Student: How does an antibody hold a mostly helical surface where leucines and methionines lie among glutamates, aspartates and arginines? It has to cover greasy patches while accommodating charges of both signs.

Tutor: That is the problem posed by this target, a YlbF family regulator from Chloroflexota. All the structures and outcomes here are computed predictions, untested by experiment.

Student: The target sequence is: MPTTNVTAEISVDDLLSAVAKLDETELARFEVGYEQIWLHRRSVSDPEAMEIVDSHRLSPQQQVRLRELLFKNREDSLTAAEEQELDSYMTTMDQALEDTAAELLRLAASRQQIPQTTP

The starting antibody Fv is: VH: QVQLQQSGPEVVKPGASVKMSCKASGYLFIFYAMHWVRQKPGQGLDWIGYILLPLGFDDYDEKFKGKATLTSDTSTSTAYMELSSLRSEDTAVYYCARNLIWRIGYNFLAYWGQGTLVTVSS VL: DIVMTQSPDSLAVSLGERVTMNCKSSQSYRRSKRRKNNLAWYQQKPGQSPKLLIYWVSTRASGVPDRFSGSGSGTDFTLTISSVQAEDVAVYYCQQSWGYVTFGGGTKLEIK

In silico complex, binder last:
């Protein structure tokens, strides 16, 4: 039974603000659900989508430092400051992935101007 | 449905290199880290490293630096591992495995390939 | 490196018995909240690839029967099978992850 679409005015920014409040388990569930939605919208081989993905790559200097911190983490030799720095990198990387997903969602939404009628 | 199909078994001589593949389907290949794990005959699991495609980042356990090289081809949704300077003790099954979620701080290996047996014999 | 120590190395039980197996990490996760609960359990049946059973210490992966449960905190973690079945013959691995992956040595479960 199709639901009548009650247009709730929720911007992408509002949605992302709500996602930012999820705990780690809830966020993992959201990420799985988002993948299923994205697969139905097919955008992976799109040059515009790939540019979005590429814009979030770590710089070479960031990669060198992150590898050093990860090495120290494995050896249990991080200082307290380095532990905070590693946590900051992990947060930055998680945010970059979330921003990539948000930008891809916006791209997909901007392209939804043709009615879909796939049986 | 997520599937990871690995290349077939390899028999090589000591000193050789081998490059194996892991072809992914059923998900957005570029969003997830691909991990590689070694299992020597009758032994446990050894994590080799990963490649995180969206951020262009890879990292390895120290004992595999210089031994393993992780690459990928996004146009074919295929991850690769090359092992160099093989010795008889490198005989093992090598698995690719995809992370459950995007975030790299939580590496839970939810989907596994069938494994590639590499046999190094003189 | 962090070491994950599993016990016992092996055990043999009768069908229907309750089984527990333990995993101990060499390090406390007290330094960072992001490292808390970064523990998983895997099942590897003979001749098969590993299968994720439990993540986040106690969350069952999709399709995993209710008889499997995980618990623990700090450095001590437990996998429990409430009523062992024939298909549960496997090696069970615990795994810690935080920027890298470390497996325990495994616990082999057999049926008497």
């Amino acid at each position: 039974m199709p639901t009548t679409n009650v247009t709730a005015e929720i911007s992408v920014d509002d949605l992302l603000s709500a996602v930012a409040k999820l705990d780690e388990t809830e966020l993992a569930r959201f990420e799985v659900g988002y993948e299923q939605i994205w697969l139905h919208r097919r955008s992976v081989s799109d040059p515009e989508a790939m540019e979005i993905v590429d814009s979030h790559r770590l710089s070479p200097q960031q990669q060198v430092r992150l590898r050093e911190l990860l090495f120290k983490n494995r050896e249990d030799s991080l200082t307290a400051a380095e532990e905070q720095e590693l946590d900051s990198y992990m947060t930055t990387m998680d945010q970059a992935l979330e921003d990539t997903a948000a930008e891809l969602l916006r791209l997909a939404a901007s392209r939804q101007q043709i009615p879909q009628t796939t049986p | 449905q997520v599937q990871l199909q690995q290349s077939g078994p390899e028999v090589v001589k000591p000193g050789a290199s081998v490059k194996m593949s892991c072809k992914a389907s059923g998900y957005l290949f570029i969003f997830y880290a691909m991990h590689w794990v070694r299992q020597k005959p009758g032994q446990g699991l050894d994590w080799i490293g990963y490649i995180l495609l969206p951020l262009g980042f890879d990292d390895y356990d120290e004992k595999f630096k210089g031994k393993a090289t992780l690459t990928s081809d996004t146009s074919t949704s295929t991850a690769y591992m090359e092992l160099s300077s093989l010795r008889s003790e490198d005989t093992a099954v090598y698995y690719c495995a995809r992370n459950l979620i995007w975030r790299i701080g939580y590496n839970f290996l939810a989907y596994w390939g069938q494994g590639t047996l590499v046999t190094v014999s003189s | 490196d962090i070491v994950m120590t599993q016990s016992p190395d092996s055990l043999a039980v009768s069908l229907g018995e309750r089984v527990t197996m333990n995993c101990k990490s060499s390090q406390s996760y007290r330094r960072s909240k992001r490292r808390k609960n970064n523990l998983a359990w895997y099942q590897q049946k003979p001749g098969q690839s590993p299968k994720l059973l439990i993540y986040w210490v106690s969350t069952r992966a999709s399709g995993v029967p209710d008889r499997f449960s995980g618990s623990g905190s700090g450095t001590d973690f437990t996998l429990t099978i409430s009523s062992v079945q024939a298909e549960d013959v496997a090696v069970y691995y615990c795994q810690q992850s935080w920027g890298y992956v470390t497996f325990g040595g495994g616990t082999k479960l057999e049926i008497k």

How do we tell their residues apart?

Tutor: Antibody residues are marked heavy or light and numbered sequentially along each chain. Unmarked residues belong to the target. Each trial makes a swap in the template, the best design so far.

Student: The first trial is heavy R103K, in CDR-H3. The arginine forms a salt bridge with E31 and rests against L27 and D94. What happens?

Tutor: Predicted binding is unchanged, so the template stays. Lysine keeps the charge but only grazes D94 and L97. The backbone of heavy I104 gains a hydrogen bond to D94, which may offset the lost bridge.

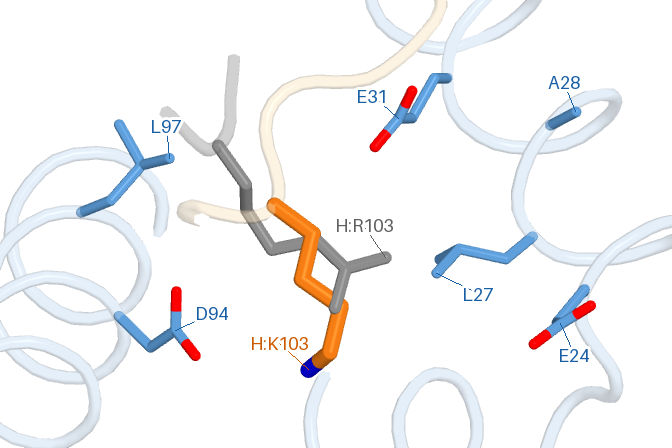
Heavy R103K near target E31, D94 and L97, with the old side chain gray, the new one orange and target residues blue. Each close-up shows one of several predicted models, with close polar atoms joined by dashes; only those that persist from model to model count as bonds in the text.

Student: What about heavy L55F, in CDR-H2? The leucine lies against L58, M93 and L97, with a backbone-to-backbone hydrogen bond to L58.

Tutor: It is predicted to bind far more tightly and becomes the template. Phenylalanine keeps those contacts and also reaches A96, so the larger ring probably fills this hydrophobic patch more completely. Elsewhere, heavy I104 gains contact with L97 and a backbone hydrogen bond to D94, while heavy R103 loses its bridge to E31.

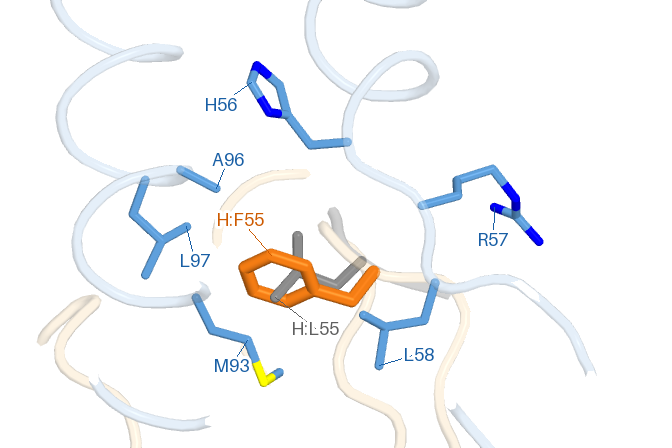
Heavy L55F with target L58, M93, A96 and L97.

Student: Heavy W102 touches E31, Y34 and A101, and its backbone hydrogen-bonds to E31. How does heavy W102V fare?

Tutor: Predicted affinity is about the same, and tryptophan stays. Valine merely brushes E31 and L97. The contacts don't explain why losing so much side chain costs so little.

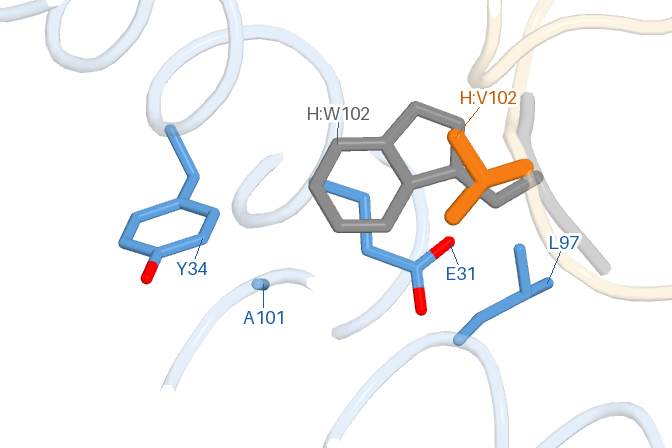
Heavy W102V with target E31, Y34, L97 and A101.

Student: In CDR-L1, light R31 leans on E83. What does light R31M do?

Tutor: It leaves predicted binding unchanged and is not kept. Methionine is long but uncharged, and hardly meets E83. A positive charge here seems dispensable.

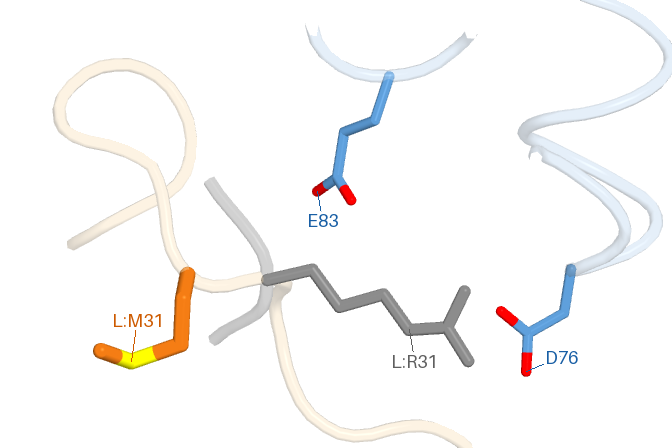
Light R31M with target D76 and E83.

Student: Heavy F57, in CDR-H2, spans L58, Q63, L66, R67 and L70. And with heavy F57I?

Tutor: Predicted binding is weaker, so phenylalanine remains. Isoleucine still meets L58, Q63 and L66, but loses R67 and L70. The backbone hydrogen bond from heavy F55 to L58 also goes, and heavy G56 trades its bond to Q63 for one to R67. The ring likely both covers this helix face and holds the loop in position.

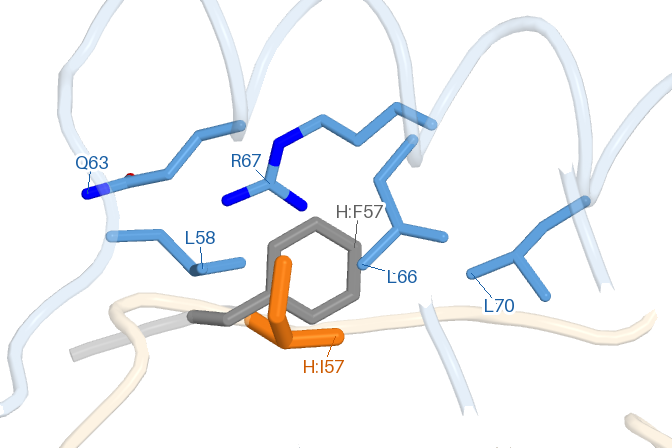
Heavy F57I with target L58, Q63, L66, R67 and L70.

Student: Heavy D59 makes a salt bridge with R74. What comes of heavy D59Y?

Tutor: Predicted affinity holds level, and the template keeps aspartate. Tyrosine lies against L70 and R74, while heavy D61 and light D1 form bridges to R74. Those alternative partners may make up for the missing charge.

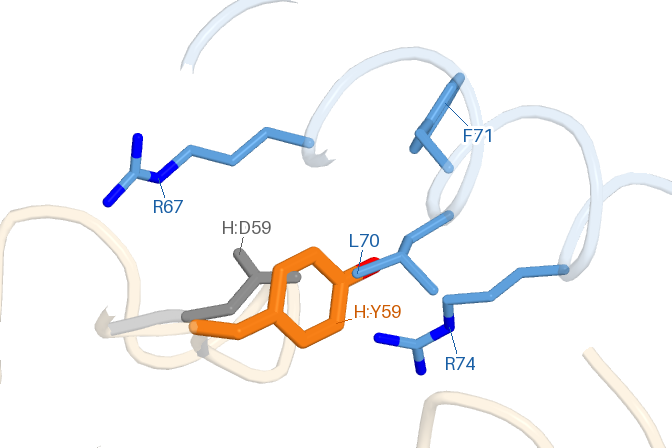
Heavy D59Y with target R67, L70, F71 and R74.

Student: Next is light R34K, in CDR-L1. The arginine touches M90 and pairs with D94.

Tutor: There is no real change in predicted binding, so the swap is dropped. Lysine makes only glancing contact with D87 and T91, which suggests the bridge to D94 contributes little.

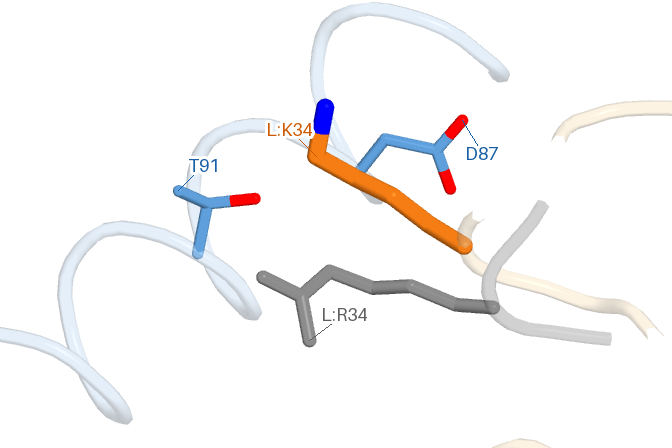
Light R34K with target D87 and T91, the old binder laid onto the new pose.

Student: Back in CDR-H2, heavy P54 touches L97. How does heavy P54L compare?

Tutor: Predicted binding is improved, and the template now carries heavy L54 alongside heavy F55. Leucine keeps L97 and adds V53, H56 and T100. It projects farther than proline's compact ring, so it probably buries more surface, and it may also free the backbone. The gain comes even though heavy Y32 shifts its hydrogen bond from E35 to E31 and heavy R98 loses its bridge to E35.

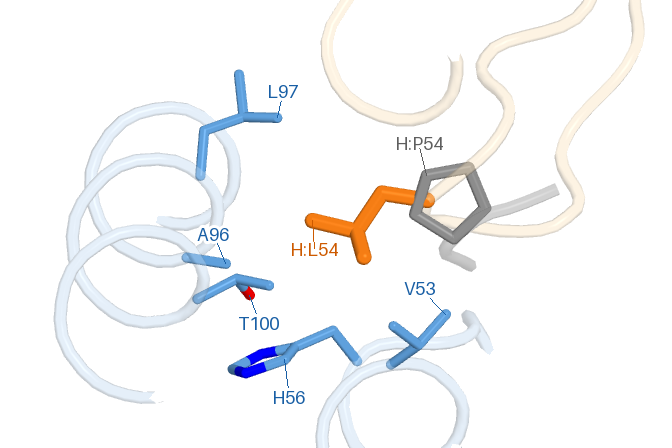
Heavy P54L with target V53, H56, L97 and T100.

Student: Light R34 still meets M90 and D94 in this template. What about light R34T?

Tutor: Predicted binding is again unchanged, and arginine stays. The short, neutral threonine makes no consistent contact with the target. Taken with the lysine result, this suggests that neither charge nor reach matters much here.

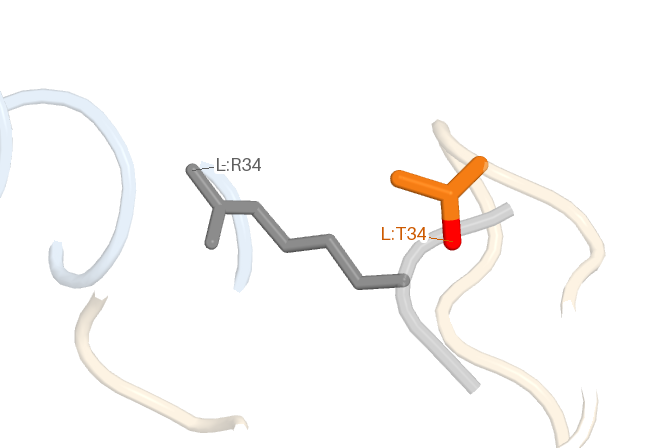
Light R34T, with the old binder laid onto the new pose and no target residue close enough to draw.

Student: Heavy F55 covers L58, M93, A96 and L97, with its backbone bonded to L58. What does heavy F55T give?

Tutor: Predicted affinity is much lower, and the swap is discarded. Threonine keeps the backbone bond and touches L58 and M93, but loses A96 and L97. Heavy F31 loses L97 too. The backbone bond apparently cannot compensate for a small, polar side chain on this greasy patch.

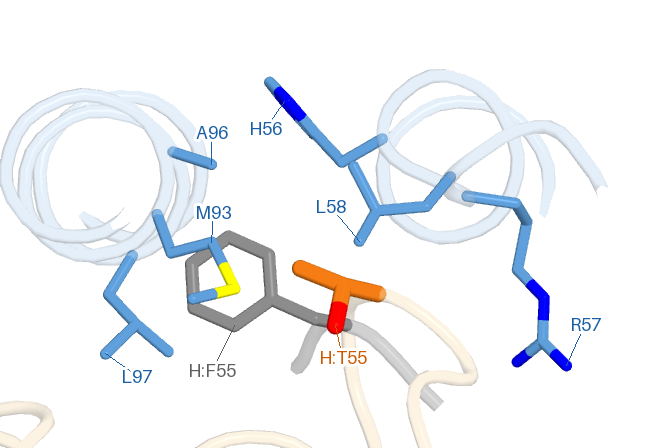
Heavy F55T with target L58, M93, A96 and L97.

Student: And heavy F55I, replacing the same ring and its contacts with an aliphatic side chain?

Tutor: That is predicted to impair binding greatly, so phenylalanine stays. Isoleucine touches only M93, and the backbone bond to L58 disappears. Hydrophobicity alone seems insufficient. Isoleucine and threonine both branch right beside the backbone and miss L97, whereas leucine and phenylalanine branch farther out and reach it. Shape and reach probably matter, with the ring fitting best.

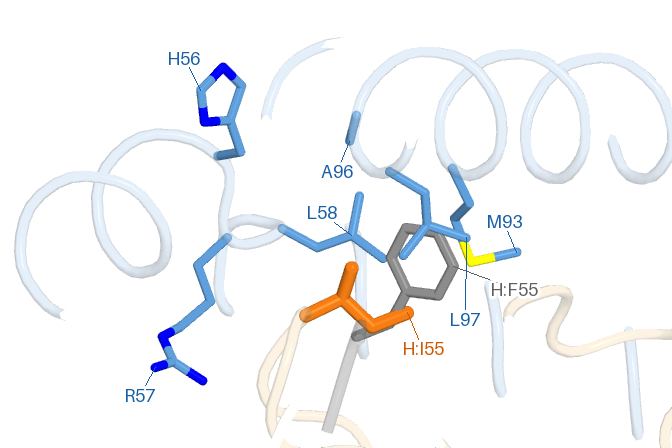
Heavy F55I with target L58, M93, A96 and L97.

Student: In CDR-H1, heavy G26 just skims E35. What follows from heavy G26S?

Tutor: Predicted binding stays about where it was, and glycine is retained. Serine hydrogen-bonds to E35, and heavy R98 gains a bridge to E31. Such polar contacts may bring little net benefit because they replace interactions with water.

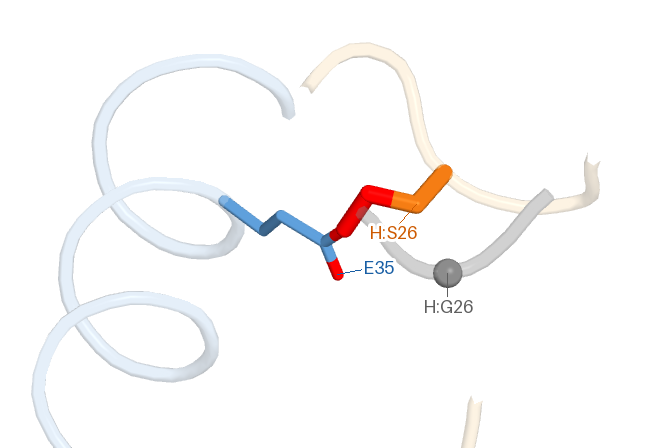
Heavy G26S with target E35, the old binder laid onto the new pose.

Student: Light Q27, in CDR-L1, is in faint contact with R74 and D76. How about light Q27L?

Tutor: The design is predicted to bind about as tightly as the template, which stands. Leucine settles against D76, but a charged loop residue presumably offers it little nonpolar surface to bury.

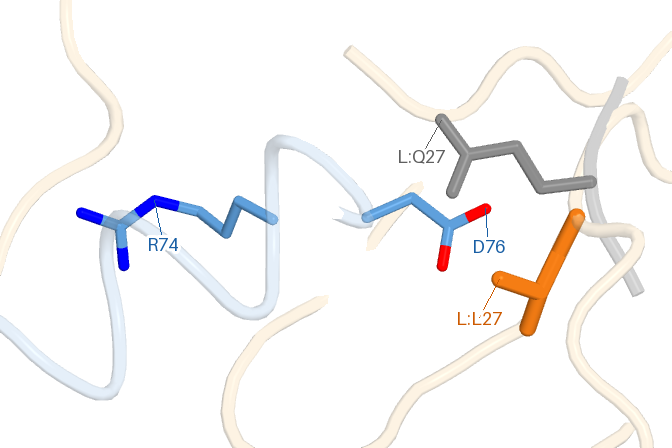
Light Q27L with target R74 and D76.

Student: Heavy F31, in CDR-H1, lies along L97, T100, A101 and L104. What happens with heavy F31L?

Tutor: Predicted affinity is essentially unchanged, and the swap is not adopted. Leucine keeps T100 and A101 but gives up L97 and L104. Covering the middle of this stretch may be enough, although the bridges to R74 also rearrange, which blurs the comparison.

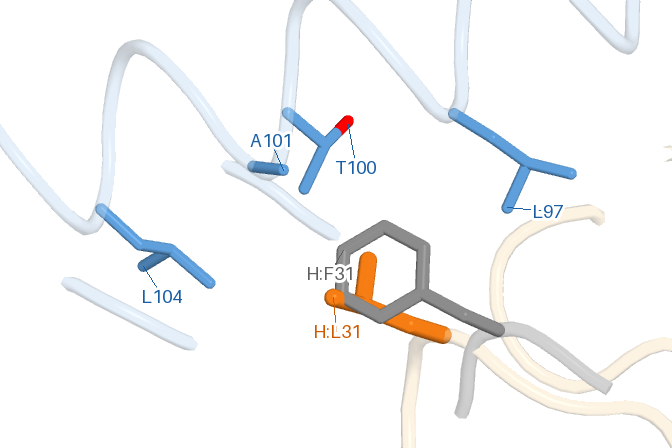
Heavy F31L with target L97, T100, A101 and L104.

Student: Which design is best overall?

Tutor: The one carrying heavy L55F and heavy P54L. Its predicted binding is far stronger than that of the starting design, though confidence in the modelled interface is only moderate.

Its sequence is: VH: QVQLQQSGPEVVKPGASVKMSCKASGYLFIFYAMHWVRQKPGQGLDWIGYILLLFGFDDYDEKFKGKATLTSDTSTSTAYMELSSLRSEDTAVYYCARNLIWRIGYNFLAYWGQGTLVTVSS VL: DIVMTQSPDSLAVSLGERVTMNCKSSQSYRRSKRRKNNLAWYQQKPGQSPKLLIYWVSTRASGVPDRFSGSGSGTDFTLTISSVQAEDVAVYYCQQSWGYVTFGGGTKLEIK

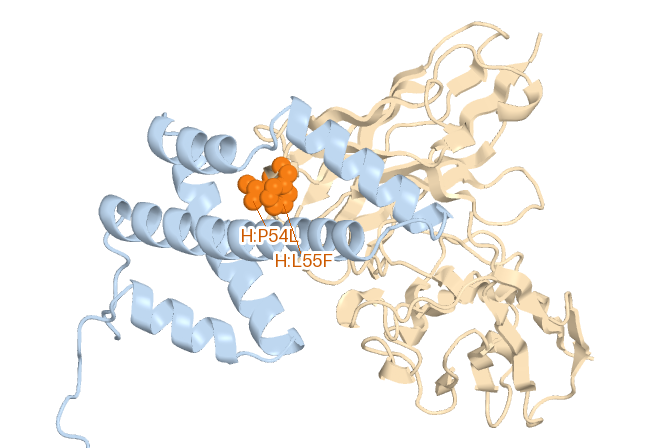
The whole final complex, with the target pale blue, the binder pale orange and the side chains that differ from the start as orange spheres.

Student: So what does this target want from a binder?

Tutor: The predictions favor a CDR-H2 loop with well-fitted hydrophobic side chains. They favor leucine over proline at heavy 54, reaching V53, H56, L97 and T100. Heavy 55 does best with phenylalanine across L58, M93, A96 and L97, its backbone bonded to L58. Heavy 57 prefers phenylalanine too, extending to R67 and L70. The swaps to avoid are the smaller, beta-branched ones: threonine or isoleucine at heavy 55, and isoleucine at heavy 57.

The rings at heavy 31 and heavy 102, and the charged residues tested at heavy 59, heavy 103, light 31 and light 34, can each be replaced with little predicted effect. An extra contact with E35 or D76 brings no clear gain. The predictions favor filling the nonpolar surface around L58, M93 and L97 before tuning the charges around it.